# Minibinder variants against a bacterial cyclophilin-like protein

The target is a bacterial cyclophilin-like domain-containing protein.

Target sequence: MKLTIGETVLTAALADNSSAKALEAKLKDGPITIQMEDYARMEKVGNLPFRLPTNDQSITTQAGDLILYLGRSFVIYYAPNSWRFTKLGHIEGVTAQELKKILGRGDVTVTLSQD

Starting minibinder: GEEEEEGEEGSELERIVRILKEIVQAMEEFVRNSDDDDDEEEKIKFLRQLRFLVQALRQLAKELPAAQ

Here is the predicted structure of the unmutated complex.
């Protein structure tokens, strides 16, 4: 899966679960653009235009983790957080500092697409 | 020594924070299993705020001086 953020294109490895498979299936219908806001200085969060099945587990996030929250919220973590989340995937090939710089301080528009 | 007090499941504040976490997670379960309705996004946003509050309290509990 690709994430396009401004001029930057990042690649994420999708998790091996029904939630990530459902997201991948939705991406076959075209790209998904999400208006995301910064929250708690640890995550960017936006709403999916559809609900996905959940696979919540006790997770401590890493920078680059992609999370489904309550079946509707798409979340990009750039800091650790421990909660019950569904993991959708992980952004490859970036450090936490690089990711934070790419995402910026405020609101960000992210487009999800097929590889 | 004084380590026995720390071995009692941490501070009373940490215990209270753990209970609050469980309450918020129960509320999350309820909203996740509810039908799509007009205010689902507002409910999820509110629960995200409660989650953040619990996380902030947990961090404060860790930063308070523990006896050594």
């Amino acid at each position: 899966m690709k994430l396009t953020i401004g001029e930057t294109v990042l690649t994420a490895a999708l998790a091996d679960n029904s939630s990530a498979k459902a997201l991948e299936a939705k991406l076959k219908d075209g790209p998904i653009t999400i208006q995301m806001e910064d929250y708690a200085r640890m995550e960017k969060v936006g709403n999916l235009p559809f609900r996905l099945p959940t696979n919540d587990q006790s997770i401590t996030t890493q920078a680059g983790d992609l999370i489904l929250y309550l079946g509707r919220s798409f979340v990009i973590y750039y800091a650790p957080n421990s909660w019950r989340f569904t993991k959708l995937g992980h952004i490859e090939g970036v450090t936490a500092q690089e990711l934070k710089k790419i995402l910026g301080r405020g609101d960000v528009t992210v487009t999800l697409s097929q590889d | 020594g004084e380590e026995e007090e720390e071995g009692e499941e941490g501070s009373e504040l940490e215990r209270i924070v753990r209970i609050l976490k469980e309450i918020v997670q129960a509320m999350e379960e309820f909203v996740r299993n509810s039908d799509d309705d007009d205010d689902e996004e507002e409910k999820i946003k509110f629960l995200r705020q409660l989650r953040f509050l619990v996380q902030a309290l947990r961090q404060l509990a860790k930063e308070l001086p523990a006896a050594q």

All structures and outcomes here are computed predictions, and no binding has been measured.

## The two helices and the target's aromatic residues

Problem. Characterise the predicted effect of the binder mutations Q25I+I44Q+R51E relative to the incumbent, the best design so far.

Solution. Predicted binding is greatly impaired, with no reliable placement on the target. In the incumbent, here the starting design, Arg51 pairs with target Glu43, hydrogen-bonds to target Tyr77 and lies against target Tyr69, Trp83 and Phe85. Glutamate would put acid beside acid. Binder Ile44 (on target Tyr69, Leu70 and Arg72) and Gln25 (on target Trp83 and Arg84) change too, so the blame cannot be apportioned.

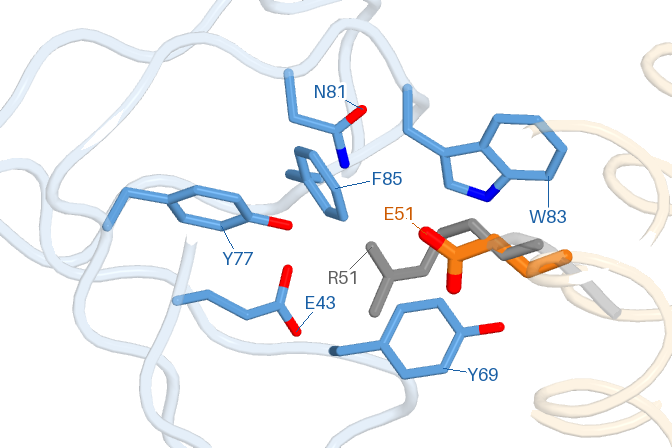
R51E near target Glu43, Tyr69 and Trp83, with the old side chain gray, the new one orange and target residues blue. The close-ups each come from a single predicted structure, whose polar contacts are dashed; a bond that most other predictions lack is treated as absent in the text.

Problem. Is L47A+R48E predicted to hold the target more firmly than the incumbent does?

Solution. No, less firmly. Binder Leu47 rests on target Leu70, which alanine only grazes. Binder Arg48 pairs with target Glu37 and covers target Tyr39 and Val45; glutamate trades these for target Tyr69 and a hydrogen bond to target Ser73, apparently a poor exchange.

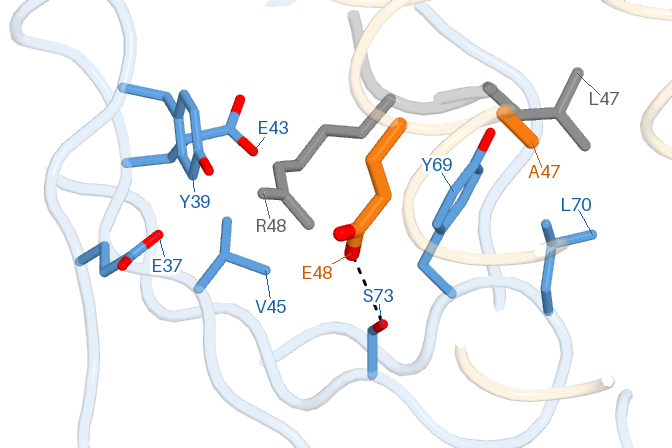
R48E and L47A with target Glu37, Tyr39, Leu70 and Ser73.

Problem. Make a call on K21M+E28R+E40A: keep, cut or indifferent?

Solution. Cut; predicted binding worsens sharply, and the complex becomes uncertain. Binder Glu28 hydrogen-bonds to target Tyr69 and Trp83, and arginine cannot replace it as an acceptor. Binder Glu40 also gives up the acid that pairs with target Arg51 and Arg72, while Lys21, beside target Trp83, loses its charge. Any of these could contribute.

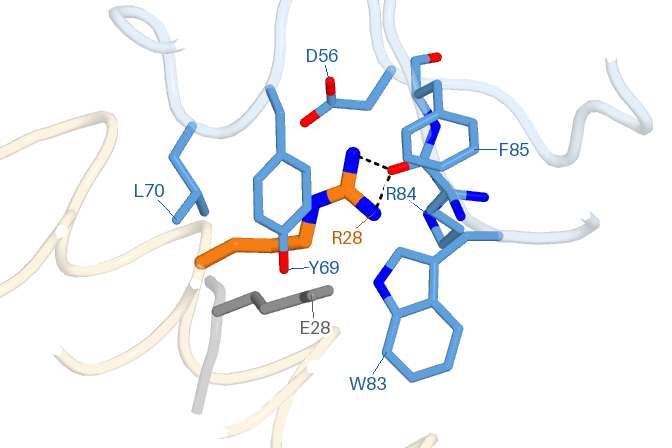
E28R among target Tyr69, Leu70 and Trp83.

Problem. Characterise the predicted effect of V24W+F52M.

Solution. Modelled binding is severely impaired, and no dependable arrangement emerges. Binder Val24 sits against target Trp83, where a second indole may not fit. Binder Phe52, which covers target Tyr39 and Ala40, changes at the same time, so crowding is only a possible cause.

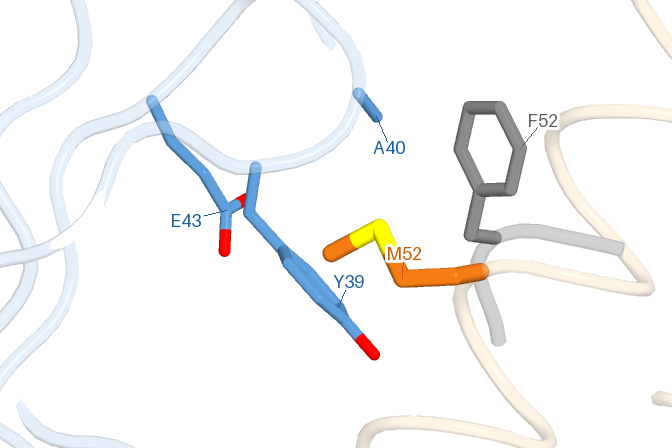
F52M beside target Tyr39, Ala40 and Glu43.

Problem. Should E41A+F52M grip the target more firmly than the incumbent?

Solution. No, the predicted grip is weaker. Binder Ala41 forfeits the salt bridge to target Arg72. Binder Met52 retains target Tyr39 and Ala40 and reaches target Met42 and Glu43. Since F52M permits a defined complex here, V24W is the likelier cause of the previous collapse.

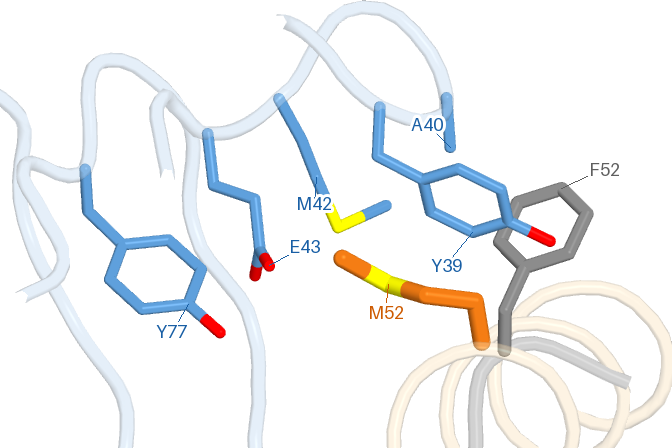
F52M with target Tyr39, Ala40, Met42 and Glu43.

Problem. Keep, cut or indifferent: I44G+R51K+Q55L?

Solution. Cut; predicted binding falls steeply, with no trustworthy binding mode. Glycine removes binder Ile44's hydrophobic packing and may loosen helix 2. Lysine preserves binder Arg51's charge but lacks the flat guanidinium that suits aromatic neighbours. Leucine cannot make binder Gln55's hydrogen bond to the target's Ser82 backbone.

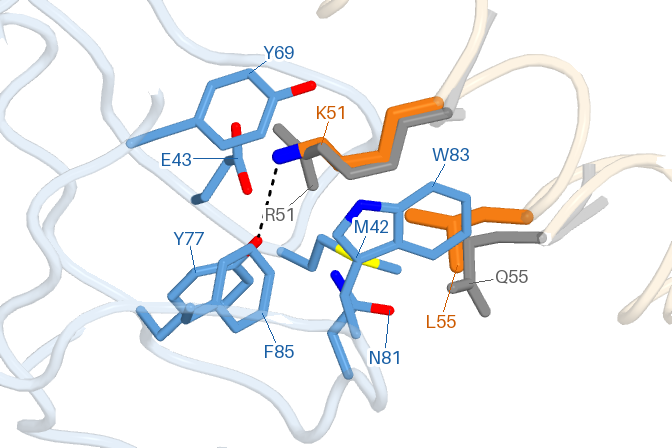
R51K and Q55L near target Glu43, Tyr69, Trp83 and Phe85.

## The connecting loop and the contacts on either side

Problem. Characterise the predicted effect of K21A+D37E.

Solution. Predicted binding improves, and this variant becomes the incumbent. Binder Ala21 still touches target Trp83, so lysine's length seems unnecessary. In the loop, binder Asp37 has no lasting partner, whereas the longer Glu37 forms a salt bridge with target Arg51, replacing binder Asp36. Binder Glu41 shifts from target Arg72 to Asn47. Better reach may help, though neither mutation is tested alone.

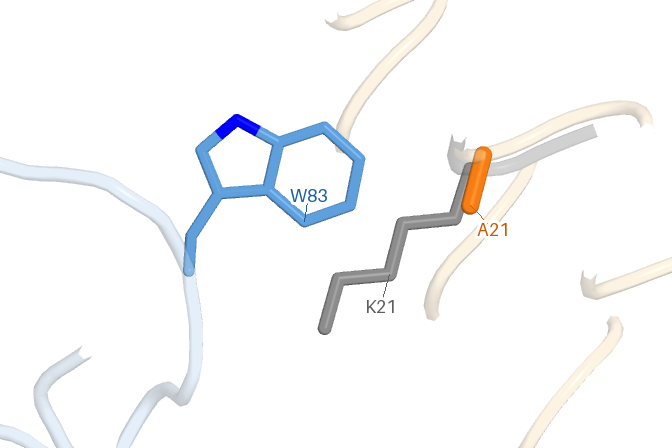
K21A beside target Trp83.

Problem. Does E37D+R48L+F52H leave the target more firmly bound than the incumbent does?

Solution. No, less firmly in the prediction. Restoring binder Asp37 breaks its link to target Arg51. Binder Leu48 keeps target Tyr39 and Val45 and adds Tyr69, while binder His52 gains a hydrogen bond to target Glu43. These additions seem not to offset losing the loop's salt bridge, the arginine, or both.

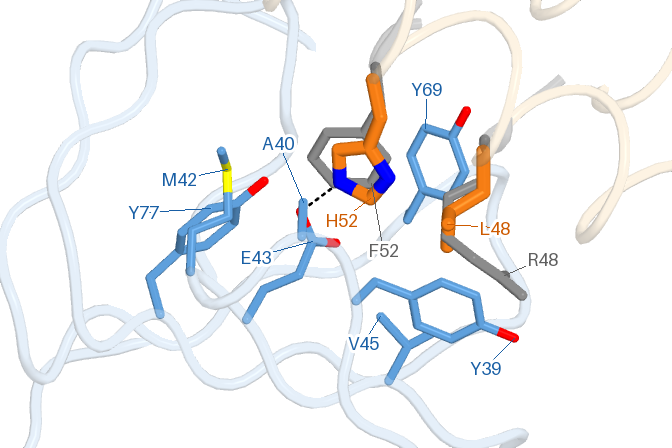
F52H and R48L with target Tyr39, Glu43, Val45 and Tyr69.

Problem. What is the call on V24N+R32N+D35G: keep, cut or indifferent?

Solution. Cut; predicted binding is much worse. Binder Asn24 places a polar amide against target Trp83, where valine offers a hydrophobic surface. Binder Asn32 hydrogen-bonds to target Arg51 but loses arginine's contacts with target Asp56 and Leu70. Gly35 only brushes the target and may make the binder's loop floppier.

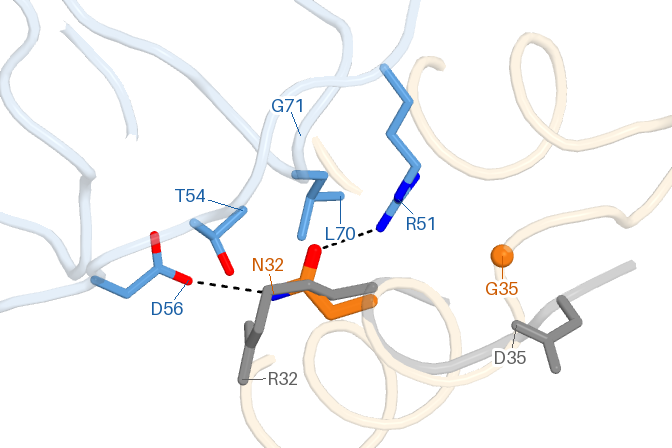
R32N and D35G near target Arg51, Thr54, Asp56 and Leu70.

Problem. Characterise the predicted effect of R32Q+E40L+F52H.

Solution. Modelled binding improves, giving a new incumbent. Binder Gln32 keeps target Thr54 and Leu70, hydrogen-bonds to target Asp56 in place of the salt bridge, and bonds through its backbone to target Arg51. Binder Leu40 swaps its salt bridges for packing against that arginine, while binder Glu37 and Glu41 pick up target Arg72. Binder His52 hydrogen-bonds to target Glu43. The neighbouring acids plausibly make Glu40 dispensable, but the credit belongs to the combination.

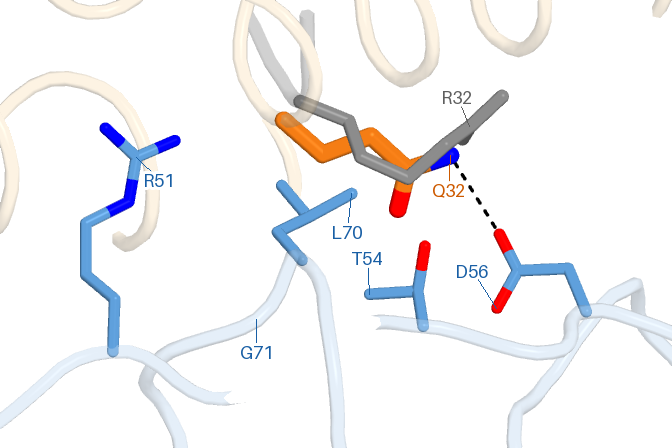
R32Q with target Arg51, Thr54, Asp56 and Leu70.

Problem. Is the hold of L40K+E41K+R48I expected to be firmer than the incumbent's?

Solution. No, it is predicted to be looser. Binder Lys40 brings positive charge close to target Arg51, and Lys41 loses the salt bridge to target Arg72, so repulsion is a likely factor. Binder Gln32 also loses its hydrogen bonds. Binder Ile48 preserves packing on target Tyr39 and Val45.

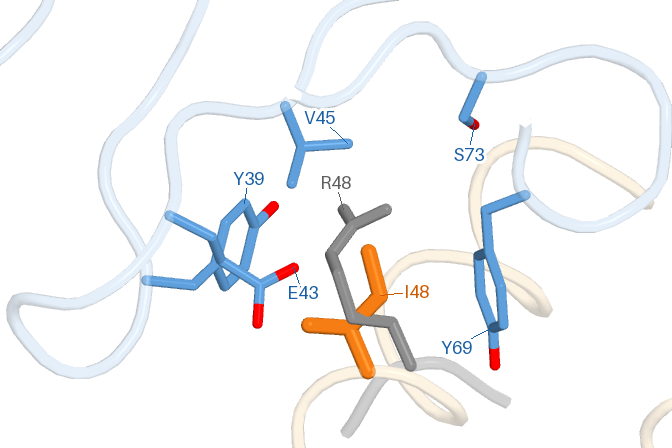
R48I beside target Tyr39, Val45 and Tyr69.

Problem. Decide on E37L+R48Q+R58I: keep, cut or indifferent?

Solution. Cut; predicted binding worsens. Binder Leu37 abandons the salt bridges to target Arg51 and Arg72, the most evident loss. Binder Gln48 still lies on target Tyr39 and Val45, and Ile58 gives up only a glancing approach to target Ser82 and Trp83.

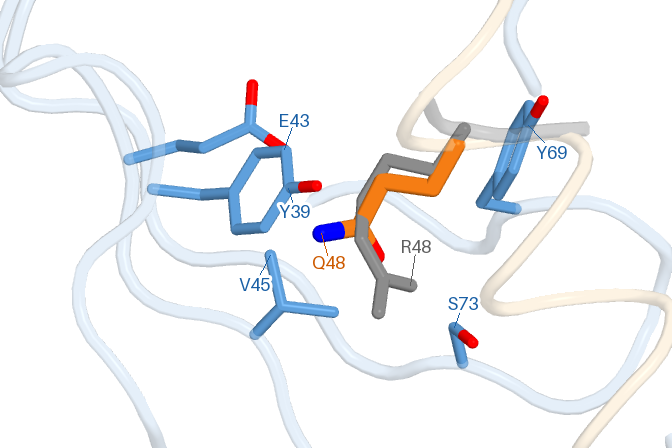
R48Q beside target Tyr39 and Val45.

## Along the helices and out to the periphery

Problem. Characterise the predicted effect of L53Q+A56T+P65K.

Solution. Predicted binding improves, and the variant takes over as incumbent. None of these helix 2 positions makes lasting contact with the target, before or after. Hydrogen bonds from binder Arg51 to target Tyr77 and binder His52 to target Glu43 actually disappear. The contacts do not explain the gain; removing proline may steady the helix.

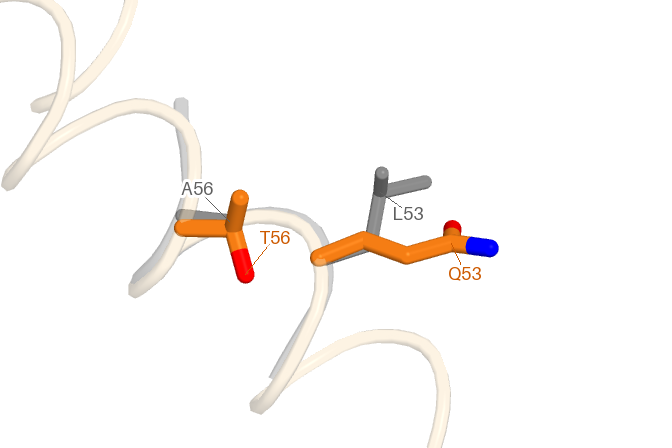
L53Q and A56T, with no target residue near enough to draw.

Problem. Would V24P+Q25R+E41L bind more firmly than the incumbent?

Solution. No, far less firmly according to the prediction. Proline at 24 probably distorts helix 1, and binder Glu28 leaves target Tyr69 for the like-charged target Asp56. Binder Arg25 faces another positive charge in target Arg84. Binder Leu41 touches target Arg72 but cannot form glutamate's salt bridge.

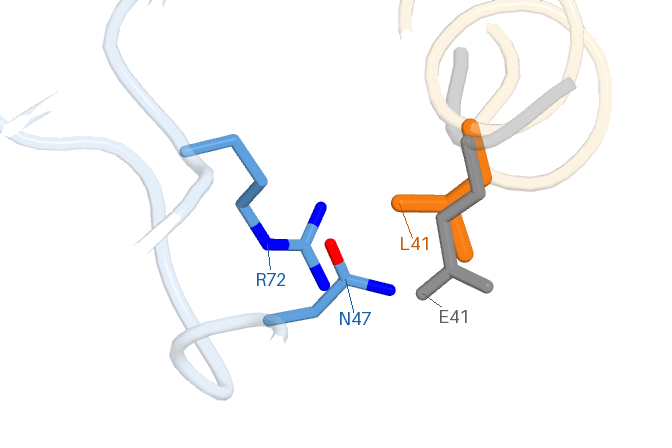
E41L with target Asn47 and Arg72.

Problem. Keep, cut or indifferent: E6G+Q49G?

Solution. Indifferent; predicted binding is about flat, and the incumbent stays. Binder position 6 has no regular target partner, and position 49 only skims target Tyr39 with either residue, so little appears to be at stake.

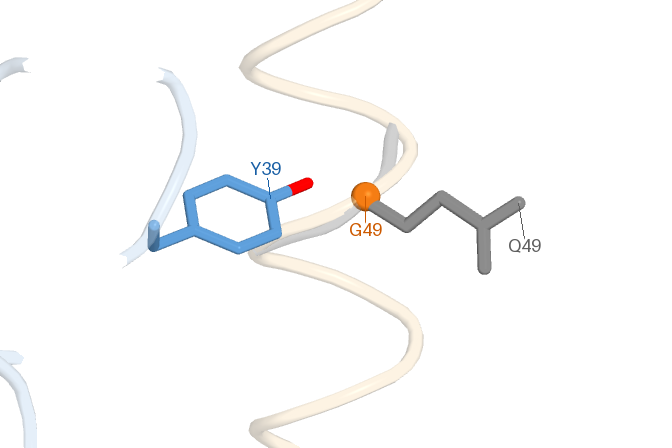
Q49G near target Tyr39.

Problem. Characterise the predicted effect of S11G+D38E.

Solution. Modelled binding is essentially unchanged, so neither mutation is carried forward. Binder positions 11, in helix 1, and 38, in the loop, engage the target neither before nor after. Unlike at 37, lengthening the acid at 38 finds no partner.

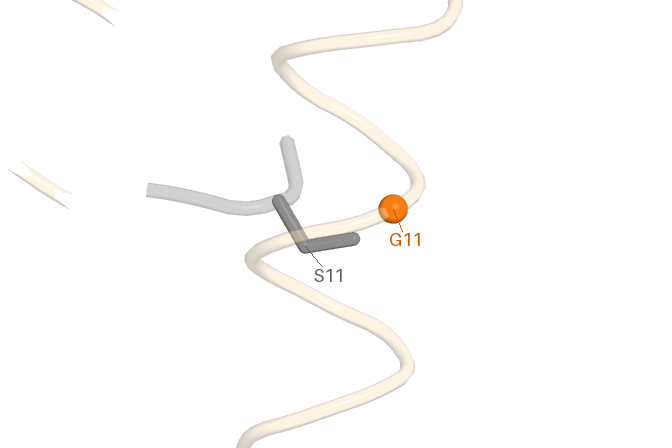
S11G, with no target residue within drawing range.

Problem. Is L40F+E41D+Q49E predicted to hold the target more firmly than the incumbent does?

Solution. No, about as firmly, and the incumbent stands. Binder Phe40 lies against target Arg51 and Arg72, Asp41 preserves the salt bridge to target Arg72, and Glu49 hydrogen-bonds to target Tyr39. Binder Val31 loses its backbone bond to target Arg51, so gains and losses may cancel.

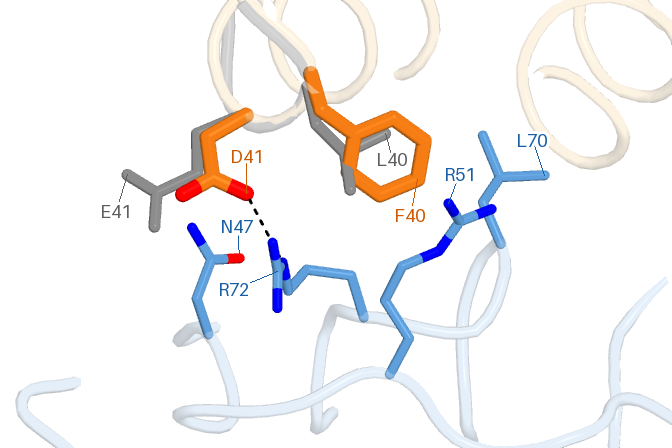
L40F and E41D with target Asn47, Arg51, Leu70 and Arg72.

## What the target wants from a binder

The best design carries K21A+R32Q+D37E+E40L+F52H+L53Q+A56T+P65K. Its predicted binding is far better than the starting design's, and its interface is modelled with confidence.

Final sequence: GEEEEEGEEGSELERIVRILAEIVQAMEEFVQNSDDEDDLEEKIKFLRQLRHQVQTLRQLAKELKAAQ

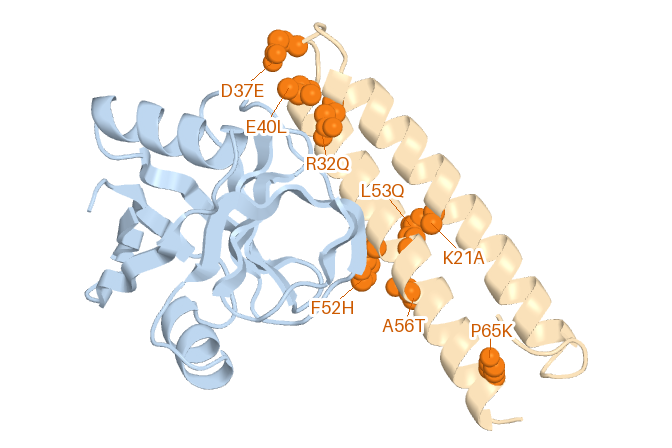
The final complex, with the target pale blue, the binder pale orange and side chains that differ from the start as orange spheres.

Because the mutations come in groups, these preferences are inferences. Around target Tyr69, Leu70 and Trp83, the predictions favor keeping the binder's hydrophobic Val24, Ile44 and Leu47, together with Gln25 and Gln55 and with Glu28 as a hydrogen-bond acceptor. Alanine suffices at binder position 21. They also favor binder Arg51, which sits among aromatic rings and pairs with target Glu43, and binder Arg48 over target Tyr39 and Val45. Every variant replacing either arginine fares worse. Histidine is accommodated at binder position 52, though its hydrogen bond seems optional.

Facing target Arg51 and Arg72, the predictions favor glutamate at binder position 37, either acid at 41, and leucine or phenylalanine at 40. Glutamine suits binder position 32, beside target Thr54 and Asp56. Away from the target, they favor Gln53, Thr56 and Lys65 as a set, and are largely indifferent to the changes tried at 6, 11, 38 and 49.

The predictions argue against positive charge at binder positions 25, 28, 40 and 41, against stripping the acid from 37 or 41, and against a bulky, polar or helix-breaking residue at 24.